A helical minibinder against a surface-adhesin protein E-like domain

The binder covers a face of β-strands and adjoining loops, where aromatic side chains and an open, glycine-rich stretch lie between charged edges. The surface belongs to a surface-adhesin protein E-like domain-containing protein from unclassified Rhodocyclales.

Target: MRKAILMVLLTAMCSRAMADWVAIDDASYGRTYVNPGTISKSGELVKVWELIDLKQSREHEGKSFFSFTSEVEYDCVRKTFQVLNTAGLTEHMAKGEVIAGGAGPRQWRPVTGGTAAERSWRFVCGKK

Starting design: MESAEEIAAELKEELARLQKRLDESEDDEEALRALEDELREVVNGALDKLMAARAASGDPDSPDFPYAYFKAQVAYAKLSKKIEKALRKFAQ

Predicted complex (target, then binder):
Amino acid sequence: MRKAILMVLLTAMCSRAMADWVAIDDASYGRTYVNPGTISKSGELVKVWELIDLKQSREHEGKSFFSFTSEVEYDCVRKTFQVLNTAGLTEHMAKGEVIAGGAGPRQWRPVTGGTAAERSWRFVCGKK
Amino acid sequence: MESAEEIAAELKEELARLQKRLDESEDDEEALRALEDELREVVNGALDKLMAARAASGDPDSPDFPYAYFKAQVAYAKLSKKIEKALRKFAQ
């Protein structure tokens, strides 16, 4: 019983550490996540925060970053998306400091089959 | 057929021209609002080209595409914020 309680506590602590991000894609450049806790639905439109955690750092204006986040809005009927906000962060998993970011030019674009955007769209819109 | 690098270089040139127009237009509300519209068109045009290039690419998982998307969106945000700041002079 004591060992089972310890295993449950360790599992719960690991789950809390990872609770904000769910992996939806794994590519050579990085892993893409969605944050289910940020899902906000309004009719057929759904907003969510996504994360790309880079396998190798990138540079922007002489500063290194290891992850970037985007607030994305999906249309669950039309299968389109637009990026509302983006930010680059100095550490993995959206940790550290923001080195660049802000609101994007906002334009609806098709969700292309076989992309991370399609996986995210399926996830947030409850599609199979 | 444009590569992600060629698209990024063209965008960088366009943004430099728009920055110069901002510097010349700081006291002209109509020019600042026209500049805001053109910035949106220029950056969305580059993003459309990048998506088309990725769709035509033999390596759509290349790290160059997500990075080029990020750079374009951040460049929009940076210049858009400067234009908005300049427009605050004309708020009531």
């Amino acid at each position: 019983m004591r060992k089972a309680i310890l295993m449950v506590l360790l599992t719960a602590m690991c789950s809390r550490a990872m609770a904000d991000w769910v992996a939806i894609d794994d590519a050579s450049y990085g892993r893409t996540y969605v944050n289910p806790g940020t899902i906000s639905k309004s009719g057929e439109l759904v907003k969510v925060w996504e994360l790309i955690d880079l396998k190798q750092s990138r540079e922007h204006e002489g500063k290194s970053f290891f992850s970037f986040t985007s607030e994305v809005e999906y249309d669950c009927v039309r299968k389109t998306f637009q990026v509302l906000n983006t930010a680059g962060l100095t550490e993995h998993m959206a940790k550290g400091e923001v080195i660049a970011g802000g609101a994007g030019p906002r334009q609806w674009r098709p969700v292309t089959g076989g992309t991370a955007a399609e996986r995210s769209w399926r996830f947030v819109c409850g599609k199979k | 057929m444009e590569s992600a690098e060629e698209i990024a270089a063209e965008l960088k040139e366009e943004l430099a021209r728009l920055q110069k127009r901002l510097d010349e237009s700081e006291d002209d509300e109509e020019a600042l609002r026209a500049l805001e519209d053109e910035l949106r068109e220029v950056v969305n045009g580059a993003l459309d080209k990048l998506m088309a290039a990725r769709a035509a690419s033999g390596d759509p998982d290349s790290p160059d595409f997500p990075y080029a998307y990020f750079k374009a969106q951040v460049a929009y945000a940076k210049l858009s914020k400067k234009i908005e700041k300049a427009l605050r002079k004309f708020a009531q």

All structures and effects on binding here come from computation, not experiment. The binder's second helix meets the target's Pro105 to Arg109 loop, while its third crosses the strands. Each variant mutates the running best, initially the starting design, and is compared with it. Because mutations come in groups, individual explanations are inferences.

The variant L47D, M51F, F70Y ranks far worse. Asp47 trades side-chain packing against target Arg109 for a backbone hydrogen bond, and Phe51 loses target Phe81. Tyr70 bonds to the backbone of target Gly88 but leaves Ala87; its hydroxyl may suit this largely nonpolar patch poorly.

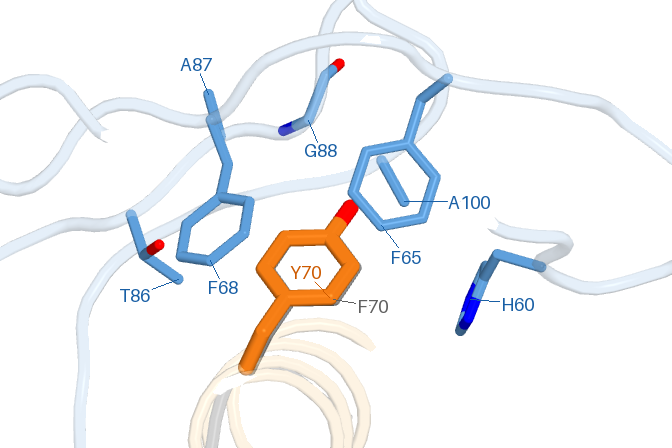
F70Y near target Phe65, Phe68 and Gly88, with the old side chain gray, the new one orange and target residues blue. These views use one predicted model apiece and draw its polar contacts as dashes; the text goes by what most predictions agree on, which may be fewer bonds.

L47K, Y67H, A77V is predicted to bind much more weakly. His67 keeps the tyrosine's contacts and adds a hydrogen bond to target Arg58. The cost may lie elsewhere: Lys47 brings positive charge against target Arg109, and Val77 adds bulk against target Gly102.

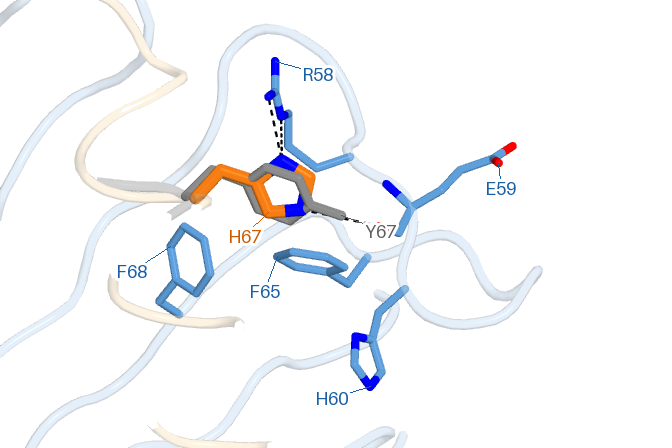
Y67H beside target Arg58, Glu59 and Phe65.

R40N, D61N, K71G is expected to reduce affinity. Asn40 loses the arginine's packing and backbone hydrogen bond at target Pro105. Positions 61 and 71 only graze the target before and after, though glycine may destabilize the helix.

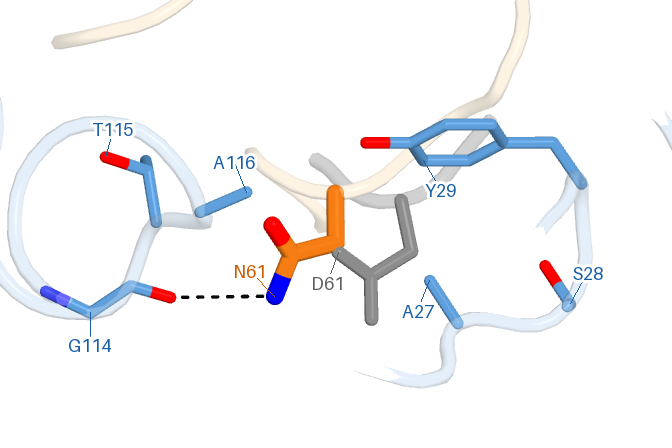
D61N near target Ala27, Ser28 and Tyr29.

With M51F, F70L, A77I, the design ranks worse. Phe51 keeps the methionine's partners, and Ile77 adds target Thr86 and Gly101. Leu70 still meets target Phe65 and Phe68 but no longer Ala87 or Gly88, suggesting that this patch needs a broad ring.

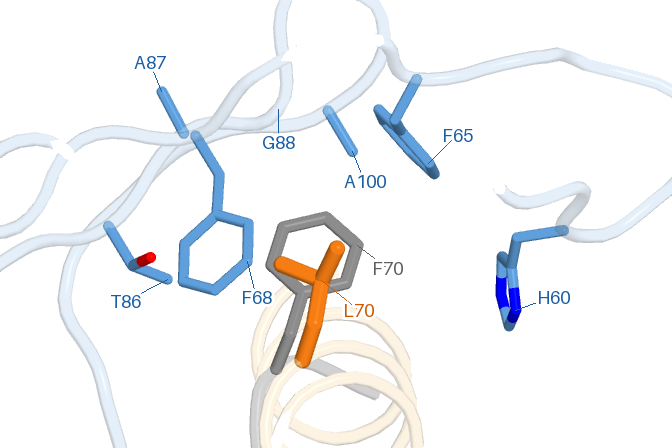
F70L among target Phe65, Phe68, Ala87 and Gly88.

R40I, N44D, V74T is expected to be a far weaker binder. Asp44 gains a salt bridge to target Arg109, but both it and Ile40 lose target Pro105, and Thr74 shifts from target Ala100 to Gly101. The new charge pair apparently cannot replace the lost packing.

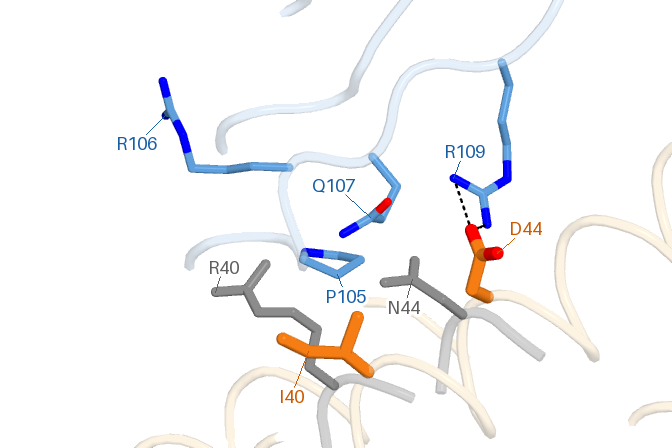
N44D and R40I beside target Pro105, Gln107 and Arg109.

D48N, A77S, K78P leaves predicted binding about the same. Asn48 replaces the salt bridge to target Arg109 with a hydrogen bond, and the small Ser77 stays against target Gly102. Pro78 gives up the salt bridge to target Glu61, so neither charge pair seems essential here.

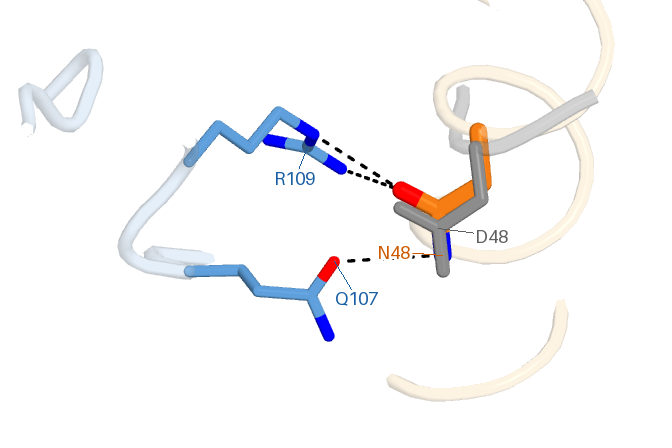
D48N beside target Gln107 and Arg109.

D48Q, P66E, A77R ranks far worse. No reliable placement emerges, so new contacts are unknown. The mutations lengthen a partner of target Arg109, put charge where proline met target Tyr29, and may crowd target Gly102.

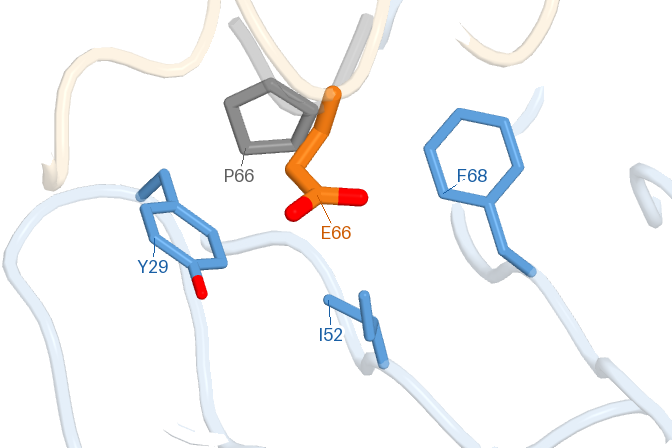
P66E near target Tyr29, Ile52 and Phe68.

D48E, Q73E, Y76L is predicted to impair binding severely. Again the complex is too uncertain to interpret. Position 73 becomes charged where it touched nonpolar target Val83, and position 76 loses the ring that covered target Ala103 to Pro105.

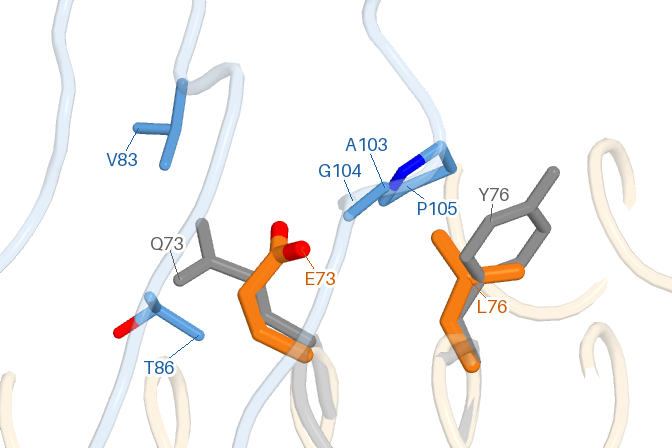
Q73E and Y76L, laid onto the earlier design's pose, near target Val83, Thr86 and Pro105.

M51R, Y67H, K71E ranks better and becomes the running best. Glu71 rests against target His60 and hydrogen-bonds to it, where lysine hardly reached. His67 again bonds to target Arg58, which also gains a salt bridge from binder Asp64. Arg51 keeps the methionine's contacts despite the like charge of target Arg109. The earlier loss with Y67H therefore probably arose from its companions.

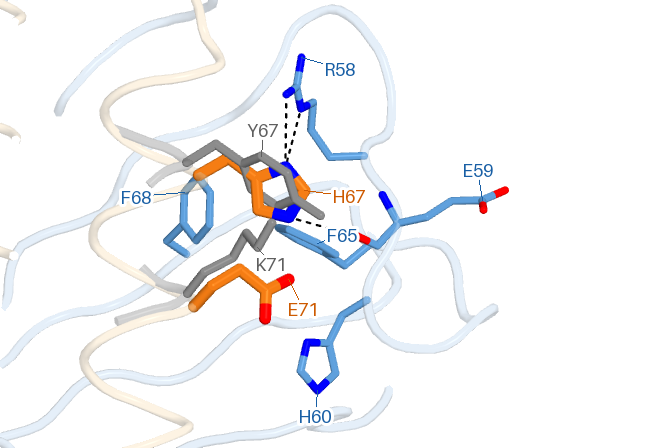
Y67H and K71E beside target Arg58, Glu59 and His60.

R51M, D64E, F90L ranks about level. Met51 removes the like-charge pairing but loses target Phe81, Glu64 drops the salt bridge to target Arg58, and position 90 remains without steady contact. Unless these effects cancel, the preceding gain owes more to His67 and Glu71 than to Arg51.

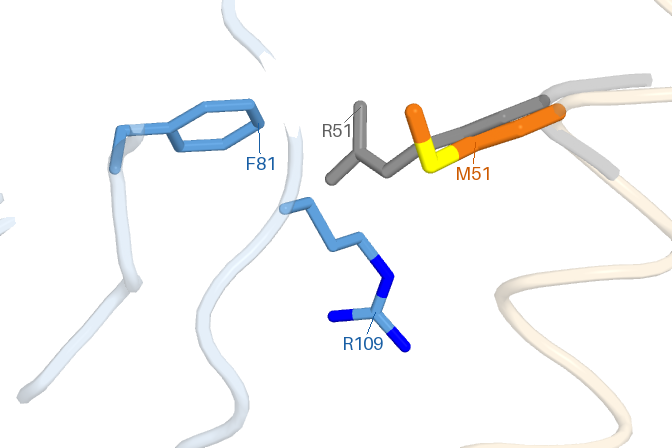
R51M near target Phe81 and Arg109.

Q73L, V74Y, A77V is expected to reduce affinity sharply. Leu73 exchanges target Val83 for Pro105, Tyr74 extends to target His60, and Val77 stays on target Gly102. Meanwhile binder Arg40 and Asn44 lose some loop contacts, so added bulk over the strands may displace the neighboring helix.

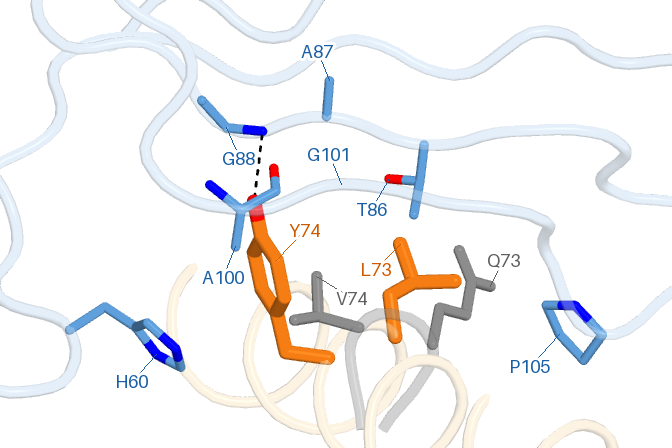
V74Y and Q73L near target His60, Thr86, Ala100 and Pro105.

R40W, P66V, Y69W is predicted to bind more tightly, and all three mutations are carried forward. Trp40 covers target Pro105 and Gln107, moving the arginine's backbone hydrogen bond from Pro105 to Arg106. Val66 keeps target Tyr29 and adds Phe68, while Trp69 reaches target Phe81, which the tyrosine did not steadily touch. Each plausibly buries more nonpolar surface.

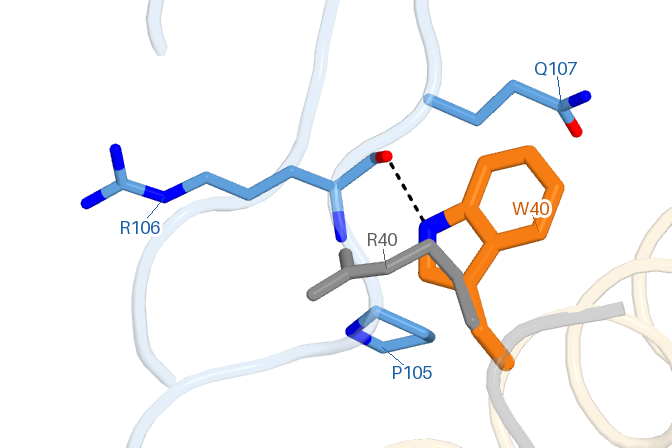
R40W beside target Pro105, Arg106 and Gln107.

L47G, R51E, Y76F ranks far worse. Gly47 almost loses target Arg109. In the running best, Arg51 lies along that residue and bonds to target Thr112 and the Pro110 backbone; Glu51 keeps only the Thr112 bond. Phe76 preserves the tyrosine's contacts, so lost packing around Arg109 is the likelier cause.

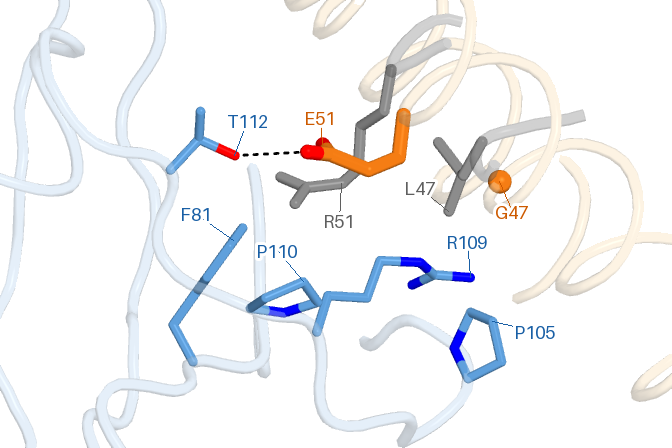
R51E and L47G near target Arg109, Pro110 and Thr112.

N44S, R51E, S62R is expected to be a weaker binder. Ser44 retains hydrogen bonds to the loop but loses the asparagine's packing on target Pro105 and Gln107. Glu51 again misses target Arg109 despite its opposite charge. Position 62 stays peripheral, while binder Asp64 and His67 lose their bonds to target Arg58.

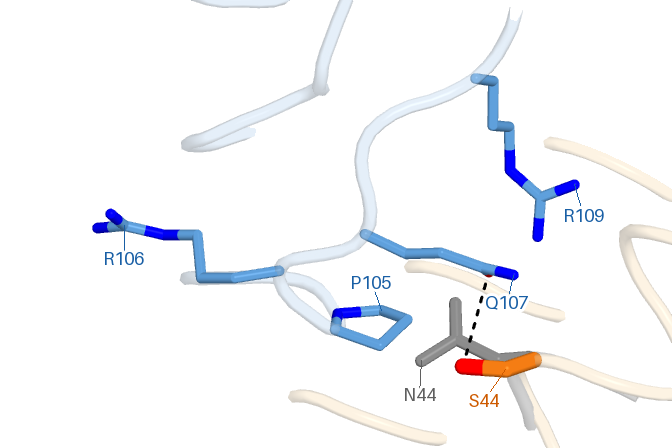
N44S beside target Pro105, Gln107 and Arg109.

D61E, F70L, A77M is predicted to impair binding greatly. Its placement is unresolved. It lengthens the residue against target Ala27 and Tyr29, removes the ring against target Phe65 and Phe68, and enlarges the alanine against target Gly102.

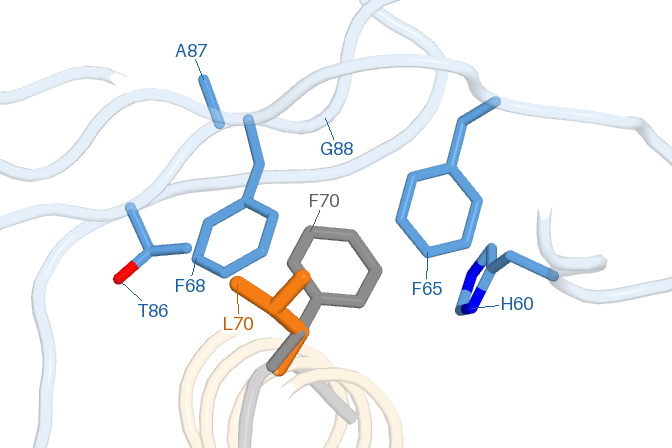
F70L, laid onto the earlier design's pose, among target His60, Phe65, Phe68 and Gly88.

N44Q, L47F, A77M also ranks far worse. With no dependable model of the complex, crowding is only a guess: larger side chains replace all three, which sat against the target's Pro105 to Arg109 loop or Gly102.

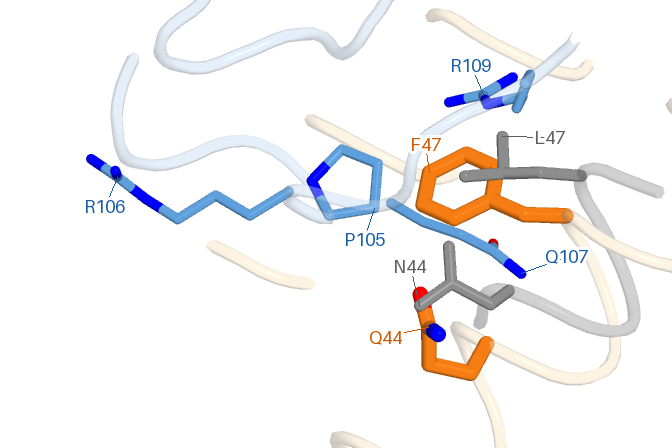
N44Q and L47F near target Pro105, Gln107 and Arg109.

D48N, H67S, K78Q is predicted to bind more weakly. Ser67 still hydrogen-bonds to target Arg58 but loses the ring's packing on Arg58 and Phe65 and its bond to the Glu59 backbone. Asn48 and Gln78 surrender salt bridges whose loss was tolerated earlier, making position 67 the main suspect.

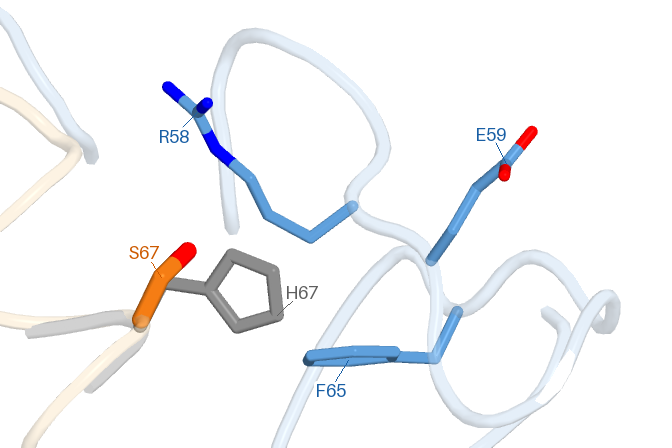
H67S beside target Arg58, Glu59 and Phe65.

The best design overall carries R40W, M51R, P66V, Y67H, Y69W and K71E. It ranks far better than the start, and its interface is predicted with confidence.

Final design: MESAEEIAAELKEELARLQKRLDESEDDEEALRALEDELWEVVNGALDKLRAARAASGDPDSPDFVHAWFEAQVAYAKLSKKIEKALRKFAQ

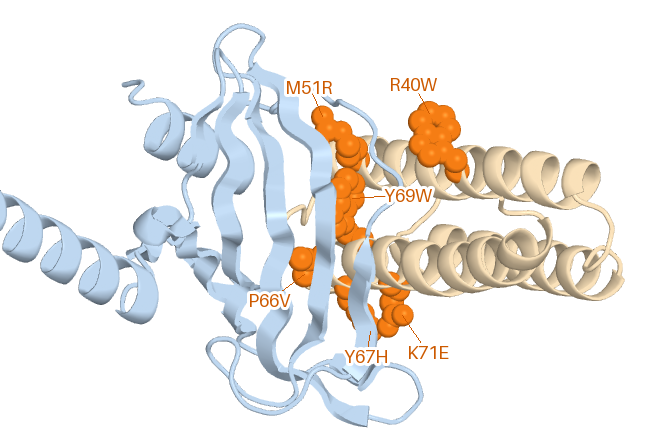
The final complex, with the target pale blue, the binder pale orange and side chains that differ from the start as orange spheres.

Along the target's Pro105 to Arg109 loop, the predictions favor a large ring at binder position 40, asparagine at 44, leucine at 47, a short polar residue at 48, and arginine or methionine at 51. Over the strands, they favor phenylalanine at binder position 70, with Val66 and Trp69 covering more of the target's aromatic side chains, and the original Gln73, Val74 and Tyr76 retained. At the target's Arg58 to His60 edge, they favor binder His67 and Glu71, which both pack and hydrogen-bond.

Binder position 77 is best kept small, since every variant with more than alanine or serine against target Gly102 ranks worse. The predictions also discourage lengthening positions 44 and 48, and giving up packing for a charge meant to complement target Arg109.